Biochemist: A phenylalanine ring juts from a helix of our target, the bacterial peptide methionine sulfoxide reductase MsrA.

The target sequence is MMSEIFLGGGCFWCVEARFAMMPKVSCIPGYMGGHIENPTYEQVCSGLSGHYEVCRISGFRNLDEVLNNFWKIIDPFDPNGQFADQGSQYKTVIFYTNNHQKDLIIESISNIEKQFDKVVATIVLPAMTFYPAEEYHQQYYLKNPEHYRDYVHFSNRKYLLECIWNSK

The 66-residue minibinder starts as NRERETLKEVIELAKKKKLEYKAIKAPDGRPLIALFLEEDGSTEEAFREAERIAKRGKLKYNVMRQ

Folding the sequences together gives this model.
Amino acid sequence: MMSEIFLGGGCFWCVEARFAMMPKVSCIPGYMGGHIENPTYEQVCSGLSGHYEVCRISGFRNLDEVLNNFWKIIDPFDPNGQFADQGSQYKTVIFYTNNHQKDLIIESISNIEKQFDKVVATIVLPAMTFYPAEEYHQQYYLKNPEHYRDYVHFSNRKYLLECIWNSK
Amino acid sequence: NRERETLKEVIELAKKKKLEYKAIKAPDGRPLIALFLEEDGSTEEAFREAERIAKRGKLKYNVMRQ
């Protein structure tokens, strides 16, 4: 069985775009954590579904590499969302698929906390049912590259990530 | 809708007060406006007025410092 993990940190377009740079890794945007079965994007955007926007990351051989890539694309210290993406569906979250992953995730969080002398806000939960997002959302960074780049720029996401990570 | 009406109001104010802005569509399809705040304080009052309107209308906005 191939390894898999589910990572959320703001708009899942941005999470997918990062993991598209990793060869041999599959990345599927979708929803997890809520009570509504087969949710629509609109239901998730209401903020009332309990679902997070996540990406299913699979096919990796090294979880530490996956986690290191994940940290570089989020603000680990914001408990309410990610940059311009504020709301329950945009909170930073990791859903693990076994206890070994959980232990590695906790260790990775501890290392970030020591490095920044700050509490990491990322929520850590056992994986639940994954619902793939609508086809429109798949590979958005390729299908609509100008809009994607404008959003990353004018939401301040790119600049703020550089501030967080380039100082270390 | 209310967010789009608020967006029009903020844009009208920004044009009148010469406050730099950029409006885009957020991933969820809702409007997002970037408001540019000059570090010299020259646009401070205009920015605060625009911010109050955006907050009242629940319009997504971001502050770009320059």

How do they meet?

Structural biologist: That ring, target F154, lies against the binder's three strands, while a binder loop reaches target C11 and W13. Every structure and binding outcome here is computed, not measured. Edits are always to the binder's current lead.

Biochemist: Imagine the starting design with P27F and D28V. How would predicted affinity compare?

Structural biologist: Far lower, with no reliable pose. In the loop, P27 nestles against target C11, W13 and Y151, and both residues' backbones hydrogen-bond to target Y41. Replacing the compact, rigid proline may spoil that fit, though valine could contribute.

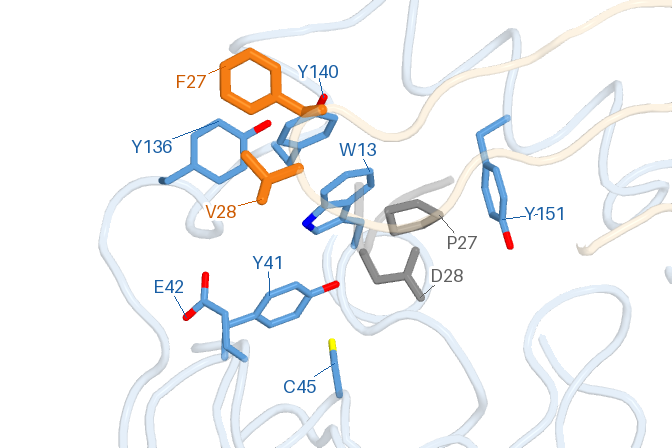
P27F and D28V overlaid on the earlier pose near target W13 and Y41, with old side chains gray, new ones orange and target residues blue. Here and below, any dashes link polar atoms that lie close in one sampled model; a bond that most other predictions lack is treated as absent in the text.

Biochemist: Would E44D with N62Y be expected to raise or lower binding?

Structural biologist: Lower it sharply, leaving the pose uncertain. E44, in the second helix, makes no lasting contact. N62, on the third strand, hydrogen-bonds to the backbone of target F154, so I suspect tyrosine is too bulky there.

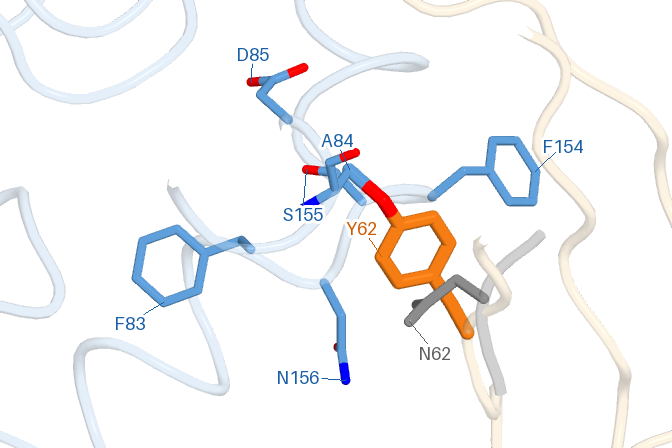
N62Y beside target F154, S155 and N156.

Biochemist: Do K17L, D28S and M64F tighten or loosen the modelled complex?

Structural biologist: They loosen it. K17, in the first helix, has no stable contact, D28 touches target C45, and third-strand M64 meets target N156. Without a trustworthy new pose, the cause is unclear.

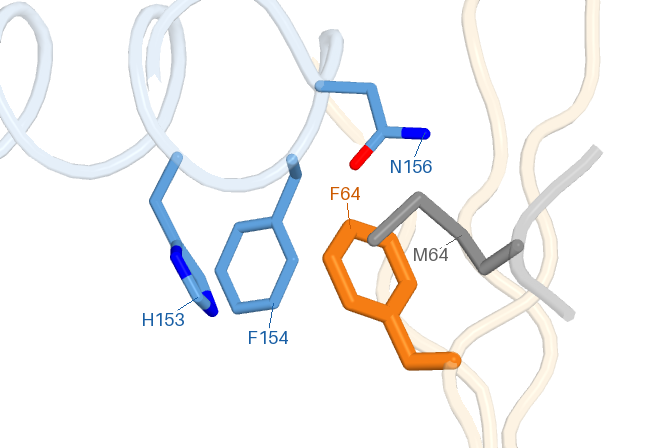
M64F near target H153, F154 and N156.

Biochemist: How would predicted affinity compare with K22R, A26G and P27K?

Structural biologist: Much lower, with no dependable placement. On the first strand, K22 rests on target F154 and A26 grazes target Y151. Glycine and lysine in place of alanine and proline plausibly make the strand's end and loop too flexible.

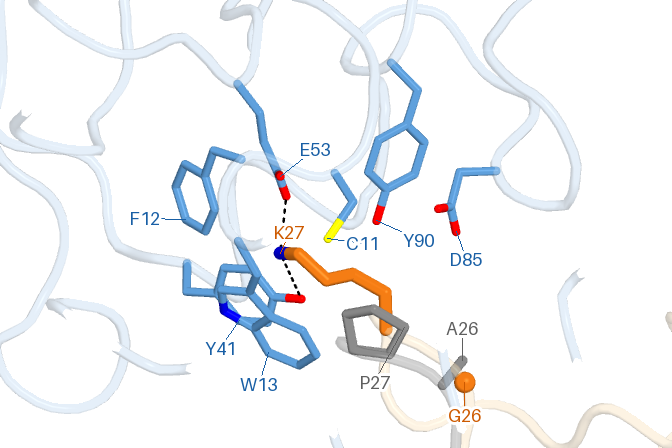
P27K and A26G near target C11, W13 and Y41.

Biochemist: Should K25E, A26L and A54I raise or lower predicted binding?

Structural biologist: Raise it, giving a new lead. L26 packs against target A84 and Y151, plausibly filling space alanine leaves empty. E25 keeps the backbone hydrogen bond to target H147, and I54, in the second helix, makes no stable contact. Binder K22 gains a salt bridge to target D150 and binder K60 bonds to target A84's backbone, while binder I24 loses target Y151 and binder V63 loses target N156. No edit earns sole credit.

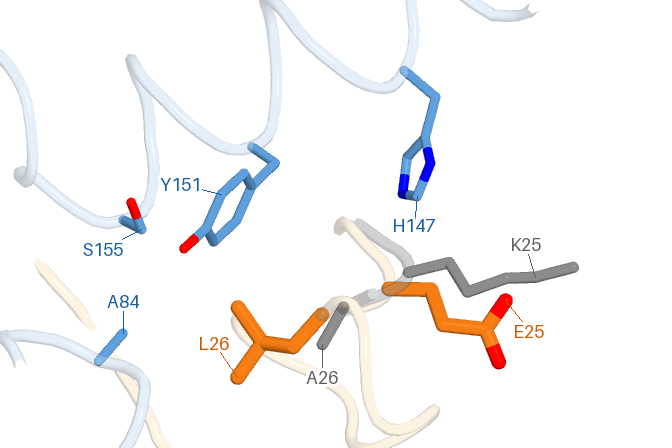
A26L and K25E near target A84, H147 and Y151.

Biochemist: What do L26V, D28S and L32V do to the modelled complex?

Structural biologist: They loosen it greatly, and the pose becomes doubtful. Valine may be too short to reach target A84 and Y151 as L26 does. D28's contact with target C45 and second-strand L32's faint contacts are also at stake.

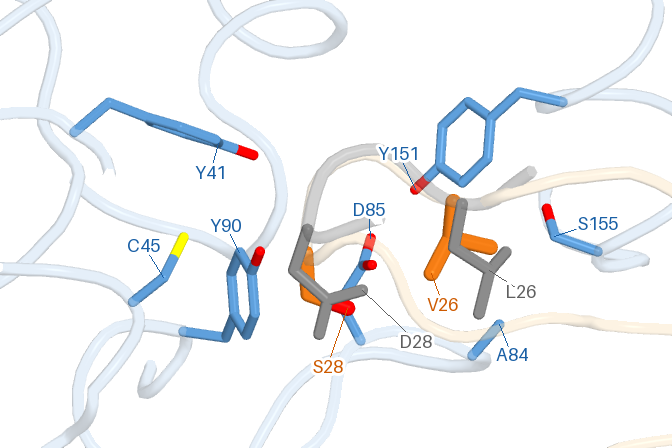
L26V and D28S near target C45, A84 and Y151.

Biochemist: Imagine I24T, F36V and N62Q. Where is predicted affinity?

Structural biologist: Far lower, with no convincing pose. First-strand I24 and second-strand F36 both cover target F154, and smaller replacements offer less nonpolar surface. Glutamine's extra carbon may also misplace the amide that now bonds to the target backbone at F154 and S155.

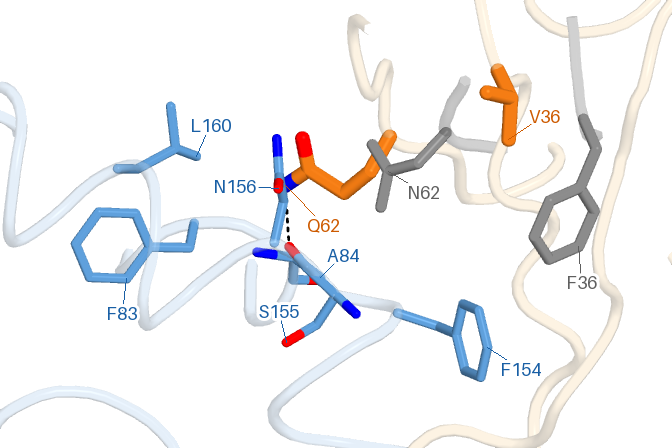
N62Q and F36V around target F154, S155 and N156.

Biochemist: Would P27I, F36Q and K60A be expected to raise or lower binding?

Structural biologist: Lower it steeply, leaving the pose unresolved. Isoleucine is nonpolar but cannot constrain the backbone like proline. Glutamine brings polarity toward target F154, and alanine lacks loop residue K60's side chain for bonding to target A84. Any could matter.

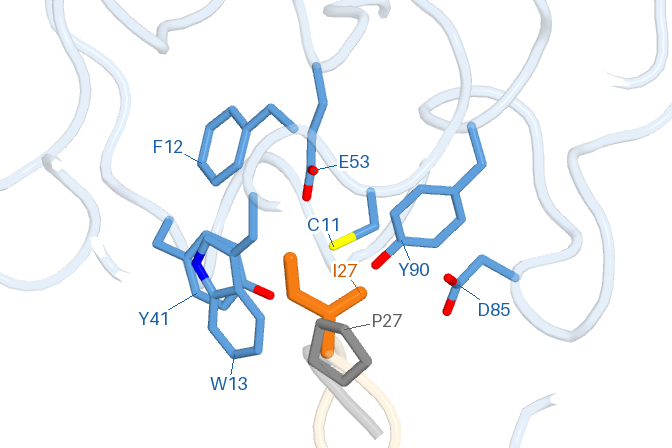
P27I near target C11, W13 and Y41.

Biochemist: Do N62H and M64V tighten or loosen the modelled complex?

Structural biologist: They loosen it considerably, with no reliable arrangement. Histidine may not reproduce N62's hydrogen-bond geometry, and valine may fall short of target H153 and F154, which M64 now touches.

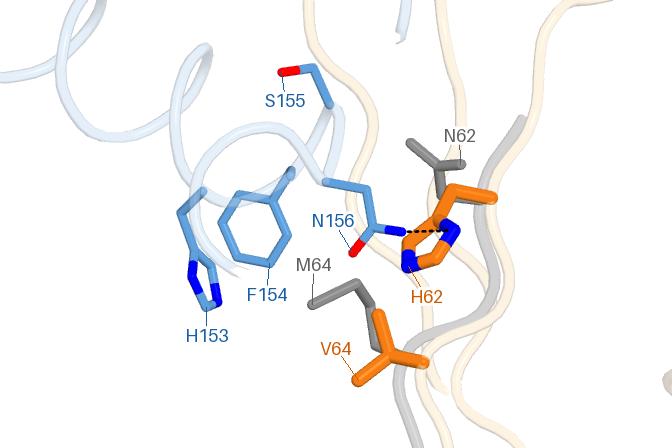
N62H and M64V beside target H153, F154 and S155.

Biochemist: Take K17L, D28S and M64F again, on the current lead. How does predicted affinity compare?

Structural biologist: Higher, so all three carry forward. F64 lays an aromatic ring against target F154, S28 only brushes target Y41, C45 and Y90, and L17 has no lasting contact. These edits fared worse before K25E, A26L and A54I, so background matters, perhaps because position 64 now faces the target's ring.

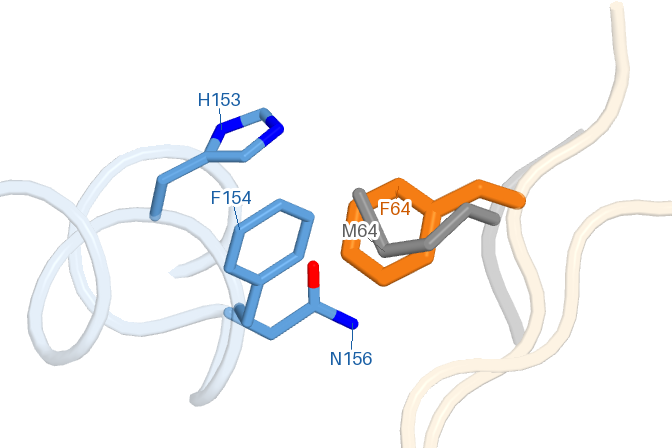
M64F beside target H153, F154 and N156.

Biochemist: Should F36I with K58R raise or lower predicted binding?

Structural biologist: Raise it, and this becomes the current lead. I36 stays nonpolar but only skims target F154, where F36 presses against it. Loop position 58 has no stable contact either way. The contacts don't explain this gain.

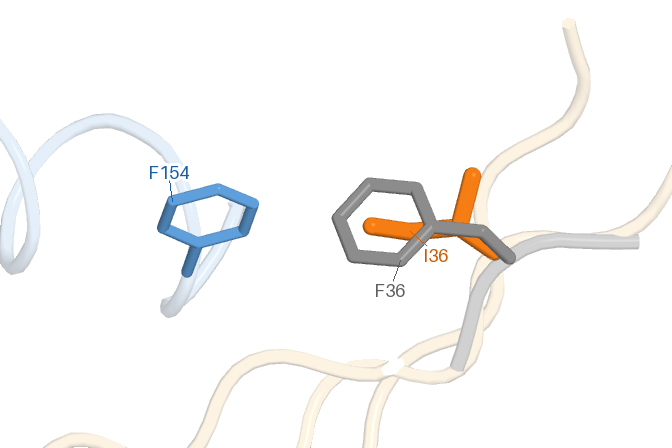
F36I beside target F154.

Biochemist: What do E25G and F64Y do to the modelled complex?

Structural biologist: They loosen it substantially. Y64 adds hydrogen bonds to target N156 and the backbone of H153 and F154, G25 keeps its bond to target H147, and binder I24 gains contact with target D150. Perhaps glycine destabilizes the strand, or burying the hydroxyl costs more than its bonds repay.

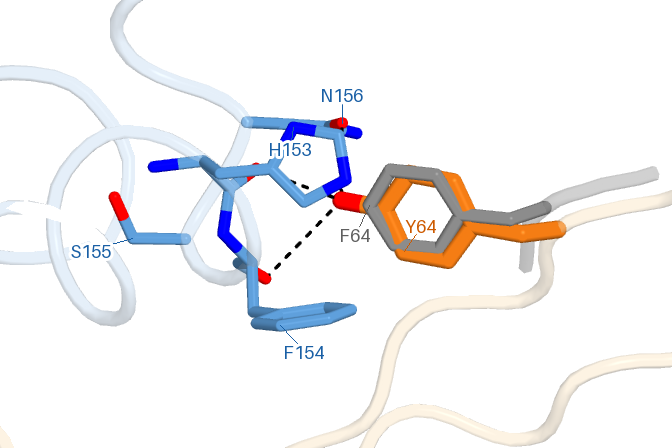
F64Y near target H153, F154 and N156.

Biochemist: Imagine I24W, A34F and K60L. How does predicted affinity compare?

Structural biologist: Far lower, with no credible pose. I24 and second-strand A34 already touch target F154, so two big rings probably crowd it. K60 by now only grazes target A84.

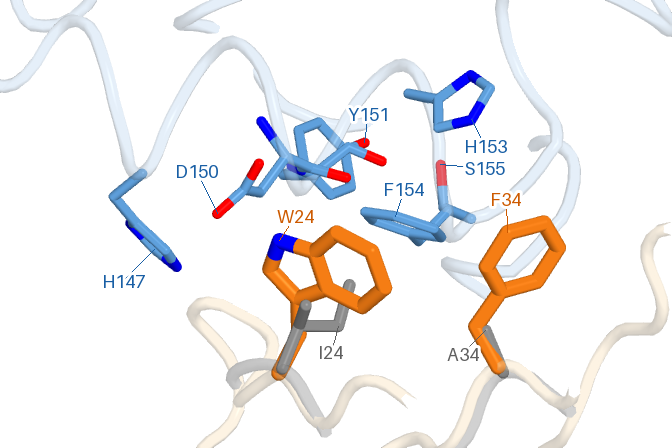
I24W and A34F overlaid on the earlier pose near target Y151 and F154.

Biochemist: Would E25Q, I36F and N62S be expected to raise or lower binding?

Structural biologist: Lower it. Q25 keeps the bond to target H147, F36 regains packing on target F154, and binder L32 meets target S155. But S62 bonds only to F154's backbone, giving up target S155 and N156. Serine's shorter reach is a plausible cause.

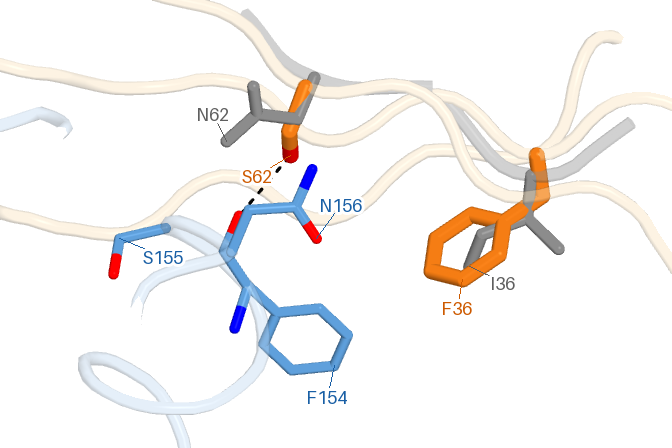
N62S and I36F near target F154, S155 and N156.

Biochemist: Do I24P, N62A and F64I tighten or loosen the modelled complex?

Structural biologist: They loosen it drastically, and no pose is dependable. Proline tends to disrupt strands, alanine's side chain cannot hydrogen-bond, and isoleucine removes the ring beside target H153 and F154. Their effects can't be separated.

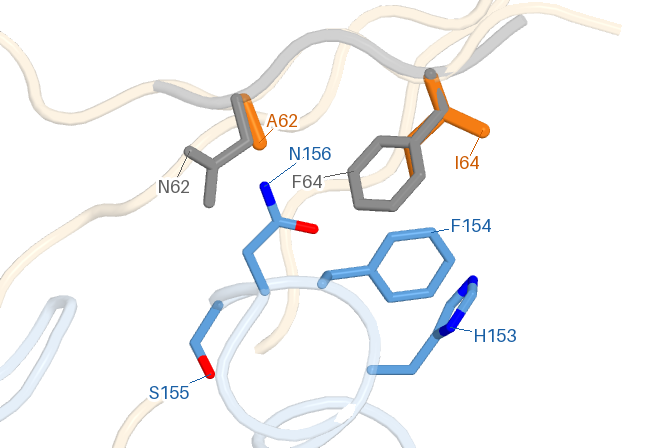
F64I and N62A overlaid on the earlier pose near target H153, F154 and S155.

Biochemist: With K22L and F64R, how would predicted affinity compare?

Structural biologist: Much lower, with the placement uncertain. Leucine cannot make K22's salt bridge to target D150, and arginine puts a charge where F64 packs against target F154. Either could be responsible.

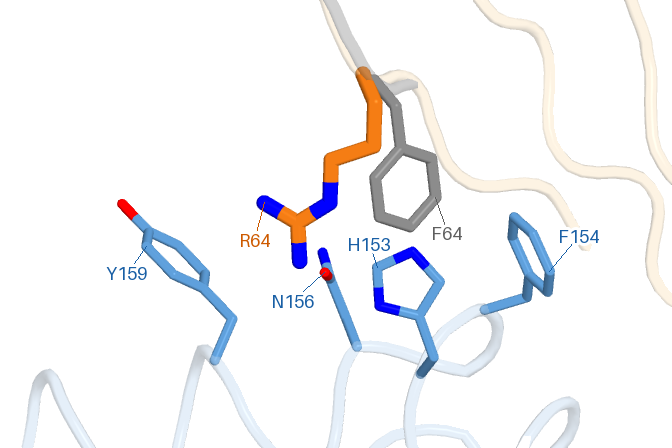
F64R near target H153, F154 and N156.

Biochemist: Which design is best overall?

Structural biologist: The one carrying K17L, K25E, A26L, D28S, F36I, A54I, K58R and M64F. It has a confidently modelled interface and is predicted to bind far better than the start.

Its sequence is NRERETLKEVIELAKKLKLEYKAIELPSGRPLIALILEEDGSTEEAFREAERIIKRGRLKYNVFRQ

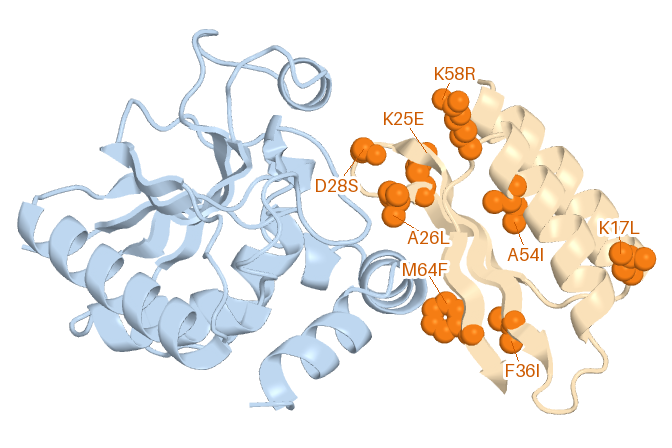
The final complex, with the target pale blue, the binder pale orange and side chains that differ from the start as orange spheres.

Biochemist: What does this target want from a binder?

Structural biologist: The predictions favor a fitted nonpolar cradle for target F154, made of binder I24, small A34 and aromatic F64, with I36 at its edge. Binder K22 adds a positive charge for target D150, and binder N62 an amide that reaches the target backbone at F154 and S155. Further along, they favor leucine at binder 26 against target A84 and Y151, proline at 27 against target C11 and W13, and backbone bonds from 25 and 27 to target H147 and Y41.

They disfavor replacing P27 or N62, putting glycine in the first strand, crowding the cradle, or making it polar. Since every step combines edits, these preferences for individual positions remain inferences.